# Shaping a minibinder against a DUF2505 protein

The target is a DUF2505 domain-containing protein from Parasphingopyxis: MGKKSSHSHDFSQSVDAVYAGFTDADIVRAKLEALGSRDIEIEIAKEDGVTTVTIDRTVPVNVSGSMKAMVGDSQKVRQTERWEGEAGGPYSATVDIEPVGVPASMHGETTLSADGDGCACVATMEARCTIPLMGGKVEKMMIGDSDTKIAQEFAYIAQHC

The starting design is a 93-residue minibinder: GLRRLRDRVEDETDETLDVFRERGLYRRADVVRKPMREIMKVINEFVEENGDEEEEEEDGEGYEALAEKLYEELDDDYEFFIEAVIDVAKRLQ

A model of the two together, with the target as the first chain:
């Protein structure tokens, strides 16, 4: 069983402006750099009504004590988002995040809906780690880290999109 | 009981080390080994001091005292591993 979280945010920007914060390669790169990612490679493909955003990057990990000894200061991840929708919204996506070399993953869903002149966003995430003994602790760490990063991402989008 | 917790922690530790070795994560396996050895010493002492708690105690209550002993006797650097043991105990409740 994994650990789950849910986030909601009301943006003052239009649904299409917020969508660009997730799918425009230049905006995504600037966002990830501002949040501390390195070695960023982004690929965007459009096929059969689905926009697939694939991101390989090294993310910072902010932990201390014995957890830092085990997980280190950073982690390479592959993130794949599959977006559907048309201009004016709504947009929806699945999100998969796979840390390289670790038996762990995150899966989530994001929806963007027009709300007057603004945009309502709902994002859910689930972390799963199959390491015996400590898998649950790792899942909790992943969700906590994800919660922090999602809040920072929303703040970036609200400020720059 | 406490013996069930001890056995489960030992088994899951061994399995964790196997997973790390199978994936080539040898440094992580080394990082796990020492803290878990020290934790097992404390658990074994606690089991010996409290006897056959399974015969007289209700589920879950001995685990709180063990948790206090672990935090009291072990280095703060082991907190992650102590909490992993506490999570095992919660699964047994």
């Amino acid at each position: 069983m994994g650990k789950k979280s849910s986030h909601s945010h009301d943006f003052s920007q239009s649904v299409d402006a917020v969508y660009a914060g997730f799918t425009d390669a230049d905006i995504v790169r600037a966002k990830l750099e501002a949040l501390g990612s390195r070695d960023i490679e982004i690929e965007i493909a459009k096929e059969d009504g689905v926009t697939t955003v694939t991101i390989d990057r090294t993310v910072p990990v902010n932990v201390s004590g014995s957890m830092k000894a085990m997980v280190g200061d950073s982690q390479k991840v592959r993130q794949t988002e599959r977006w559907e929708g048309e201009a004016g919204g709504p947009y929806s996506a699945t999100v998969d995040i796979e840390p390289v070399g670790v038996p762990a993953s995150m899966h989530g869903e994001t929806t963007l809906s027009a709300d007057g002149d603004g945009c309502a966003c709902v994002a859910t995430m689930e972390a799963r780690c199959t390491i015996p003994l400590m898998g649950g602790k790792v899942e909790k760490m992943m969700i906590g880290d994800s919660d922090t990063k999602i809040a920072q991402e929303f703040a970036y989008i609200a400020q720059h999109c | 009981g406490l013996r069930r917790l001890r056995d489960r922690v030992e088994d899951e530790t061994d399995e964790t080390l196997d997973v790390f070795r199978e994936r080539g994560l040898y440094r992580r396996a080394d990082v796990v080994r020492k803290p878990m050895r020290e934790i097992m010493k404390v658990i074994n002492e606690f089991v010996e001091e409290n006897g056959d708690e399974e015969e007289e105690e209700e589920d879950g209550e001995g685990y709180e005292a063990l948790a206090e002993k672990l935090y009291e006797e072990l280095d703060d650097d082991y907190e992650f591993f102590i909490e992993a043991v506490i999570d095992v105990a919660k699964r047994l409740q």

The target's site is largely hydrophobic. Binder helix 1 lies against the target's Ile131–Met134 loop and reaches its Pro103. Helix 2 meets target Ala69 and Met70, helix 4 meets target Met67, Met134 and Lys137, and the loop before helix 4 hydrogen-bonds to target Ser66. All structures and outcomes here are computed, so experiments might show something different.

We compare each variant with the baseline, the best design up to that point.

## Around target Leu133 and Lys137

Which tag fits p.Val19Leu/p.Ala84Ser against the starting design: better, worse or tie?

Result: Better, by prediction, and it becomes the baseline. Binder Val19 rests on target Pro132, whereas the longer Leu19 reaches Ile131, a natural hydrophobic partner. Binder Ser84 stays small and keeps alanine's contacts with target Leu133 and Met134, while binder Asp87 gains a salt bridge to target Lys137. Neither mutation can take the credit alone.

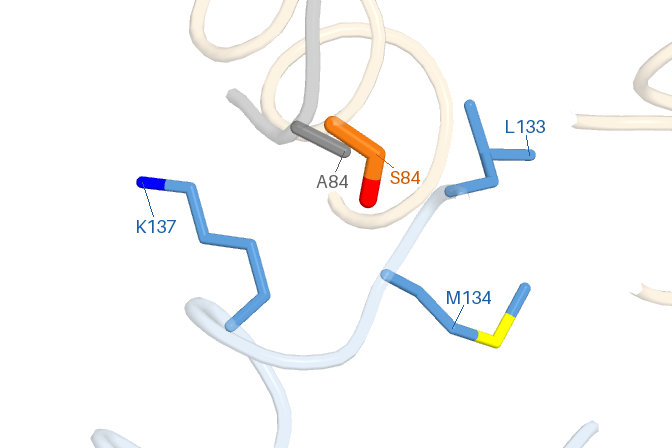
The p.Ala84Ser site, with the old side chain gray, the new one orange, and target Leu133, Met134 and Lys137 blue. In every panel, a dashed line is a polar contact in that particular model; the text follows the consensus of the predictions, so the two can differ.

We need a binder at least as good as the baseline. Does p.Leu25Val/p.Glu83Arg/p.Val88Ala clear that bar?

Result: No, it is predicted to fall far short. Binder Glu83 forms a salt bridge with target Lys137, and arginine puts a positive charge beside that lysine instead. Repulsion is the likely problem, since binder positions 25 and 88 only graze the target before and after.

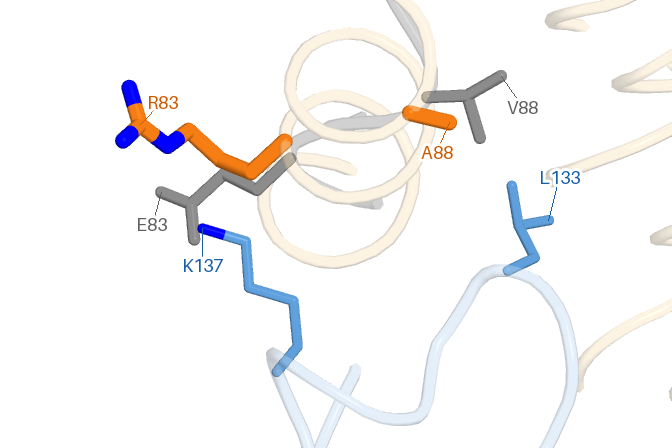
Mutations p.Glu83Arg/p.Val88Ala beside target Leu133 and Lys137.

Does p.Leu19Trp/p.Tyr78Phe/p.Phe80Tyr bind more tightly than the baseline?

Result: No, modelled binding is weaker. The binder sits differently: its residue 19 leaves target Ile131 for Gly101–Pro103, and its residue 78 moves onto target Ile131 and Met134. Of binder Phe80's broad contacts, tyrosine keeps only target Met67. Its hydroxyl may suit that greasy surface poorly, though the rearrangement obscures the cause.

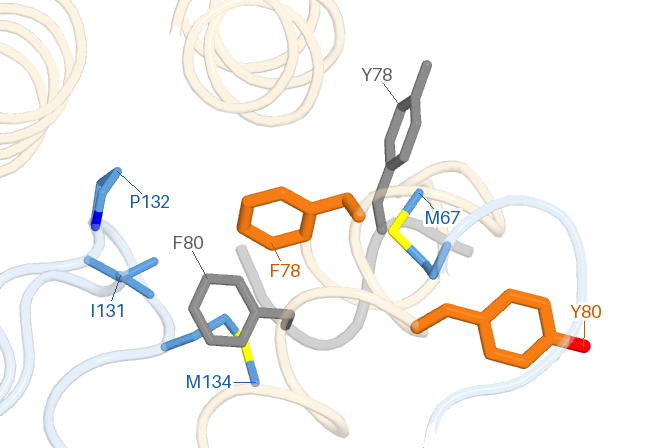
Mutations p.Tyr78Phe/p.Phe80Tyr with target Met67, Ile131 and Met134, the baseline overlaid on the variant's pose.

Would you say p.Leu25Asn/p.Asp87Tyr binds more tightly or more loosely?

Result: More loosely, in the prediction. Binder Tyr87 touches target Gly136 but gives up aspartate's salt bridge to Lys137, and binder Asn25 loses leucine's faint touch on target Gly101. The new packing probably fails to repay the lost charge pair.

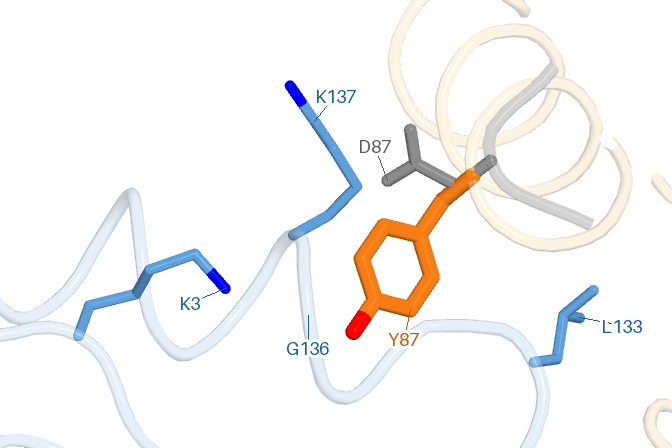
Mutation p.Asp87Tyr near target Leu133, Gly136 and Lys137.

## Target Ser66 and the loops at Pro103 and Pro132

Does p.Glu15Leu/p.Asp77Ala/p.Glu79Thr bring about stronger binding?

Result: No, predicted binding weakens greatly. In the baseline, binder Glu15 lies against target Pro132, and the backbones of binder Asp77 and Glu79 hydrogen-bond to target Ser66. The variant cannot be placed reliably, so there are no new contacts to explain the loss.

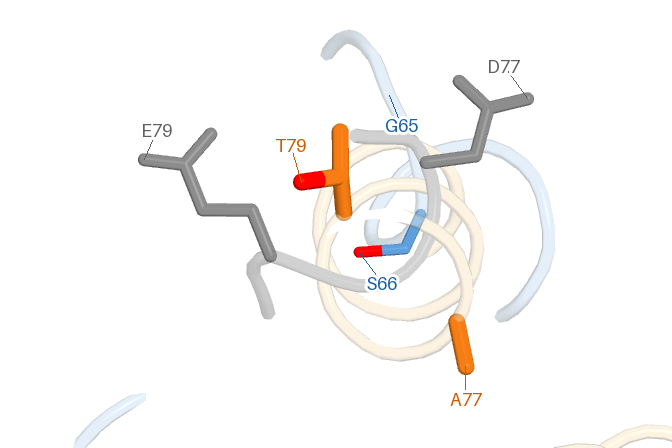
Mutations p.Asp77Ala/p.Glu79Thr with target Gly65 and Ser66, the variant overlaid on the baseline's pose.

Does p.Arg23Met/p.Ser84Tyr hurt binding?

Result: Yes, computed binding suffers badly. Binder Met23 keeps arginine's contact with target Pro103. Binder Tyr84, however, holds only target Leu133, where serine also touches Met134. The ring is probably too large to let helix 4 settle against this loop.

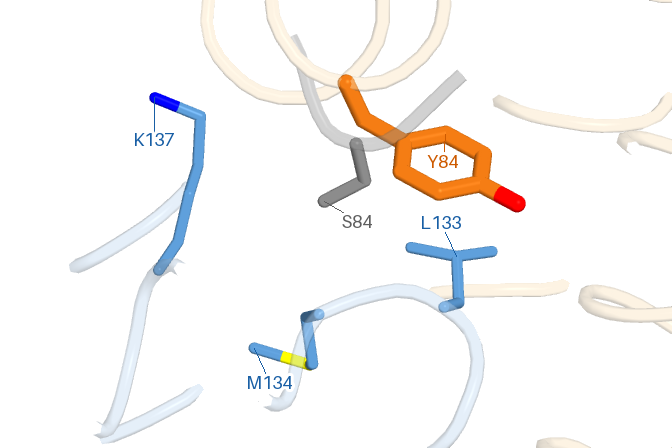
Mutation p.Ser84Tyr beside target Leu133, Met134 and Lys137.

How would you tag p.Glu12Tyr/p.Arg23Lys: better, worse or tie?

Result: A predicted tie, so the baseline stays. Binder Tyr12 keeps target Leu133 and adds Pro132, while binder Lys23 loses arginine's hold on target Pro103. The changes may cancel, or both may matter little.

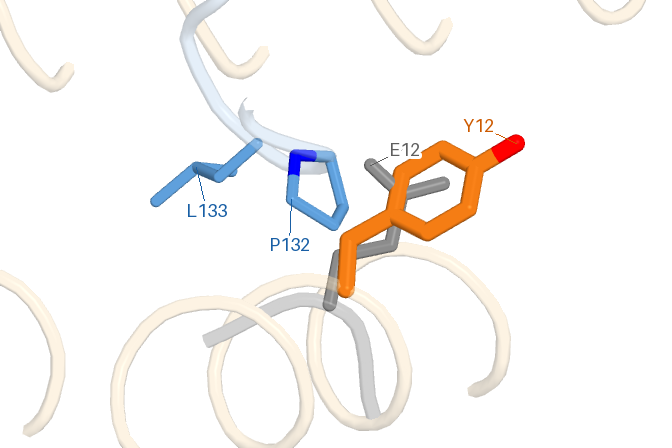
Mutation p.Glu12Tyr beside target Pro132 and Leu133.

Is p.Glu12Met/p.Arg23His/p.Val31Met at least as good as the baseline?

Result: No, its predicted binding falls short. Again binder residue 12 gains target Pro132 and binder residue 23 lets go of target Pro103. That trade also occurs in the tie, so suspicion falls on binder position 31, where compact valine touches target Ala69 and Met70 but methionine retains only Ala69.

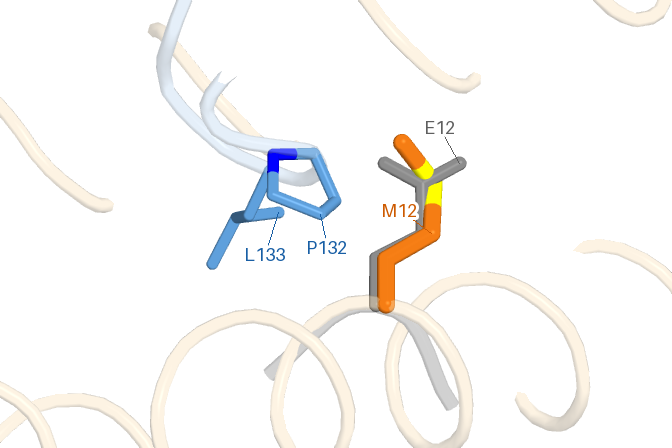
Mutation p.Glu12Met beside target Pro132 and Leu133.

Does p.Arg23Asp/p.Leu25Tyr hold the target more tightly?

Result: No, binding is expected to weaken. Binder Tyr25 sits more fully on target Gly101 than leucine does, but binder Asp23 loses target Pro103. Hydrogen bonds to target Gln75 and Ser66 also disappear, suggesting a disturbance that spreads beyond the mutated residues.

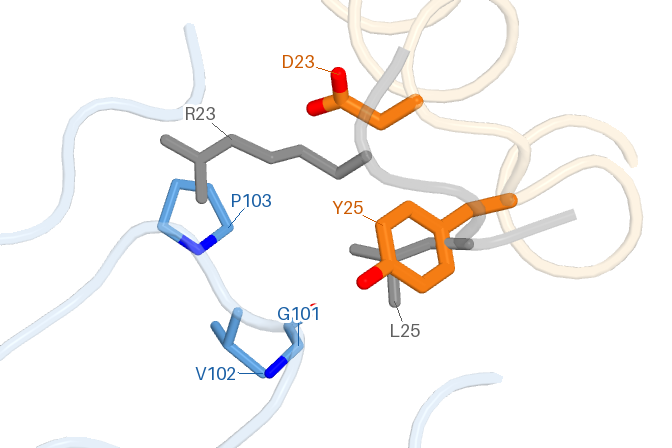
Mutations p.Arg23Asp/p.Leu25Tyr near target Gly101, Val102 and Pro103.

## The surface around target Met70 and Met134

Could you tell me whether p.Val31Ala/p.Ser84His binds more tightly or more loosely?

Result: Far more loosely, as modelled. Binder Ala31 keeps target Met70 but no longer reaches Ala69. Binder His84, like tyrosine earlier, keeps target Leu133 and loses Met134. The repetition suggests that rings crowd this position, although neither is tested alone.

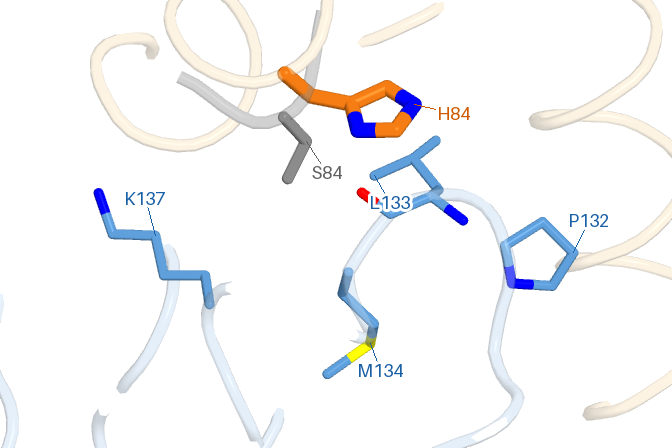
Mutation p.Ser84His with target Pro132, Leu133, Met134 and Lys137.

Does p.Phe20Tyr/p.Leu25Ala strengthen binding?

Result: No, computed binding weakens. Binder Tyr20 adds target Met70 and Met134 to phenylalanine's contact with Ile131, while binder Ala25 loses a glancing contact with target Gly101. The contacts alone do not explain this, but placing a hydroxyl among hydrophobic side chains may carry a cost.

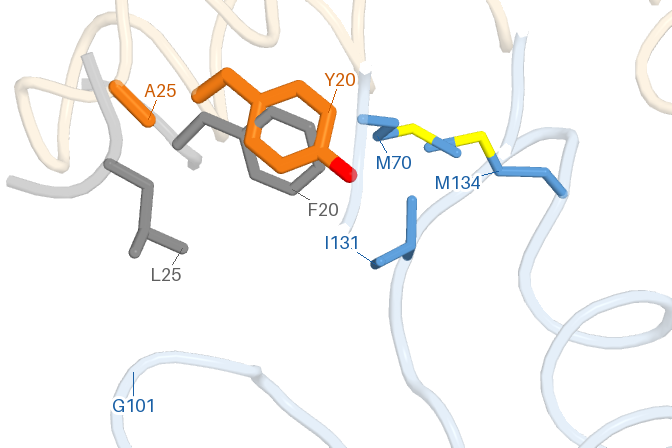
Mutations p.Phe20Tyr/p.Leu25Ala with target Met70, Gly101, Ile131 and Met134.

Does p.Glu15Ala/p.Arg28Tyr/p.Tyr78Asp hurt binding?

Result: No, it is predicted to help, and all three mutations join the baseline. Binder residue 28 exchanges a hydrogen bond to target Gln75 for ring packing against Met70 and Val102. Binder Asp78 hydrogen-bonds to target Ser66, which tyrosine only brushes, and binder Ala15 keeps target Pro132. An aromatic ring now meets a hydrophobic patch and a carboxylate meets a polar residue, and either pairing could contribute.

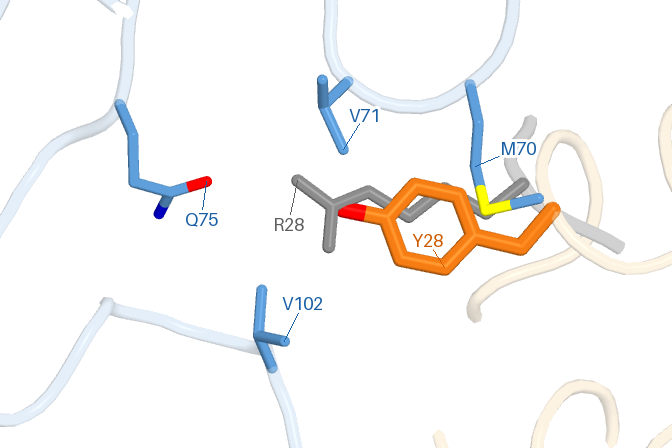
Mutation p.Arg28Tyr among target Met70, Val71, Gln75 and Val102.

## From target Ser66 to Lys137, and the rim

Better, worse or tie: where does p.Asp78Leu/p.Glu83Tyr belong?

Result: Worse, by a wide predicted margin. Binder residue 78 loses its hydrogen bond to target Ser66, and binder residue 83 its salt bridge to target Lys137. The binder shifts, setting its Leu78 on target Met134 and its Tyr83 on target Val63 and Val71. The polar pairs plausibly help fix its position in a way that hydrophobic contacts do not.

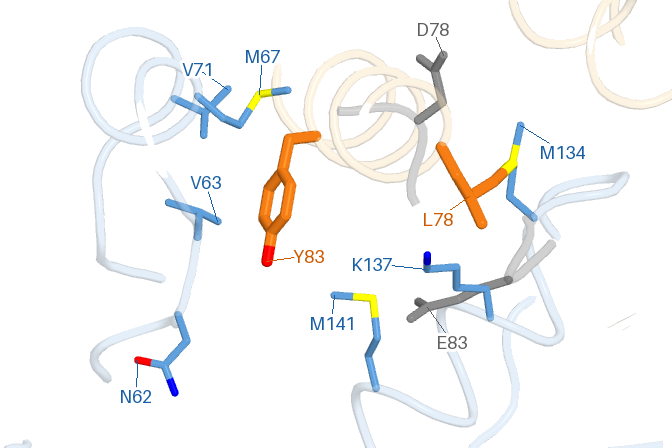
Mutations p.Asp78Leu/p.Glu83Tyr with target Val63, Val71, Met134 and Lys137, the baseline overlaid on the variant's pose.

Does p.Met36Tyr/p.Asp78Met/p.Phe80Gln reach the bar the baseline sets?

Result: No, the prediction puts it far below. The binder adopts another orientation, with its residue 36 moving from target Leu133 to Pro132 and its residue 78 leaving target Ser66 to skim Ile131. Binder Gln80 hydrogen-bonds to target Ser66, abandoning phenylalanine's seat among Met67, Met134, Lys137 and Val138. Losing that packing is probably costly.

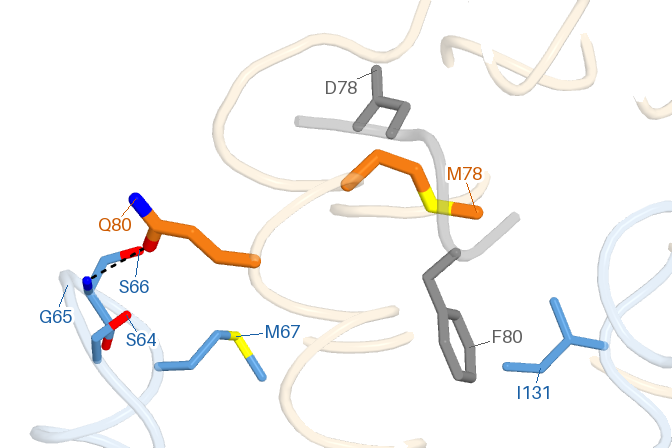
Mutations p.Asp78Met/p.Phe80Gln with target Ser66, Met67 and Ile131, the baseline overlaid on the variant's pose.

Does p.Asp77Ser/p.Glu83Asp bind more tightly than the baseline?

Result: No, predicted binding is essentially unchanged, and the baseline stands. Binder Ser77 loses aspartate's contact with target Gly65 but preserves the hydrogen bonds to Ser66, which come from the binder's backbone. Binder Asp83 still pairs with target Lys137, suggesting that charge matters more than length there.

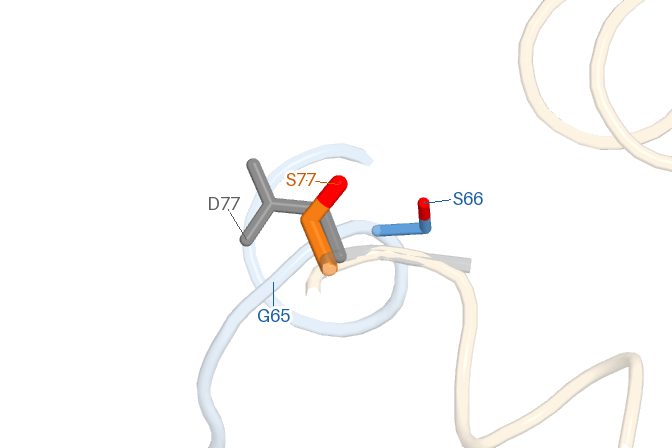
Mutation p.Asp77Ser beside target Gly65 and Ser66.

Would you expect p.Arg23Val/p.Pro35Thr to bind more tightly or more loosely?

Result: More tightly, by prediction, and both mutations are carried forward. Binder Val23 drops arginine's now marginal contact with target Pro103, and binder Thr35 just reaches target Ser66, where proline has no lasting contact. These changes explain little. Replacing a proline in helix 2 may help neighbours settle: binder Tyr28 gains target Val71 and binder Phe20 gains target Met134, although binder Val32 loses that methionine.

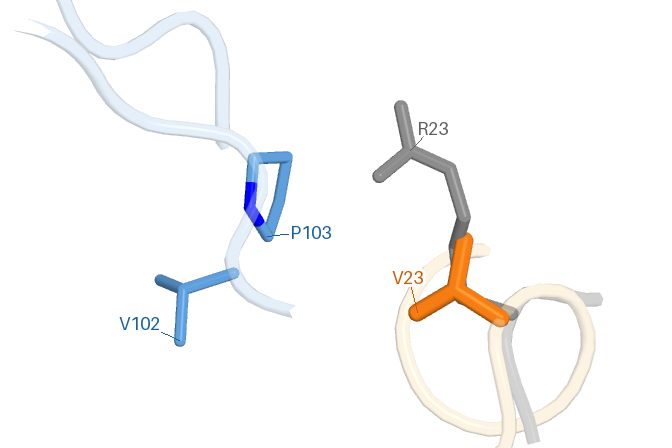
Mutation p.Arg23Val near target Val102 and Pro103.

Does p.Gly62Ala/p.Phe80Val produce stronger binding?

Result: No, computed binding about matches the baseline, which is retained. Binder position 62 makes no stable target contact either way. Binder Val80 keeps target Met67 and Lys137 and swaps Met134 for Met141, so a smaller hydrophobic side chain appears able to replace the ring.

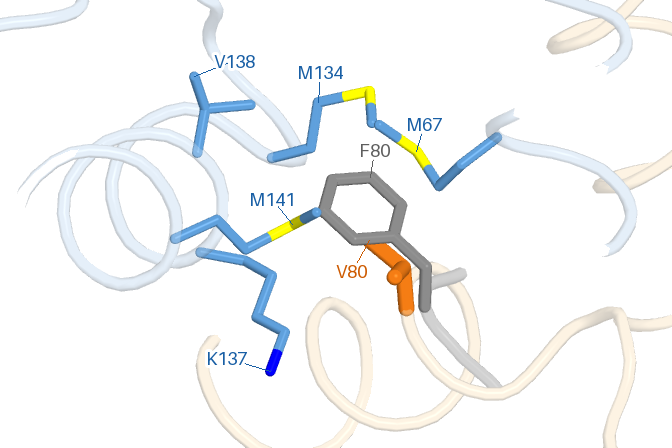
Mutation p.Phe80Val among target Met67, Met134, Lys137 and Met141.

## The whole interface

The best design combines p.Glu15Ala/p.Val19Leu/p.Arg23Val/p.Arg28Tyr/p.Pro35Thr/p.Tyr78Asp/p.Ala84Ser. It is predicted to bind far better than the start, with a confidently modelled interface.

Its sequence is: GLRRLRDRVEDETDATLDLFREVGLYRYADVVRKTMREIMKVINEFVEENGDEEEEEEDGEGYEALAEKLYEELDDDDEFFIESVIDVAKRLQ

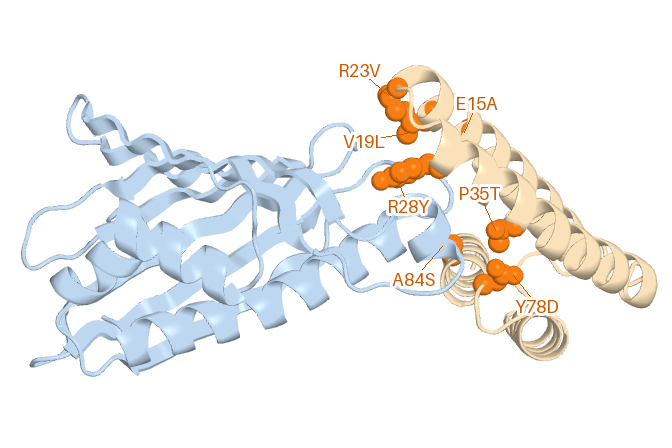
The final complex, with the target pale blue, the binder pale orange and side chains that differ from the start as orange spheres.

What does this target want? The predictions favor hydrophobic cover, with binder Leu19 and Phe20 on target Ile131, binder Tyr28 and Val31 on target Met70, and phenylalanine or valine at binder position 80 against target Met67. They favor a small residue such as serine at binder position 84, facing target Leu133 and Met134.

Around that core, they favor an acid at binder position 83 for target Lys137 and a loop that presents the backbone of binder residue 77 to target Ser66. Binder Glu12, Thr16 and Arg27 add hydrogen bonds to the target's backbone. Aspartates remain at binder positions 78 and 87, though neither shows a steady contact in the final model.

Because mutations are tested in groups, the warnings are inferences. On the binder, the predictions argue against rings at 84, losing the acid at 83, polar groups at 80, and purely hydrophobic residues at 78, which accompany a displaced binder whenever they are tried.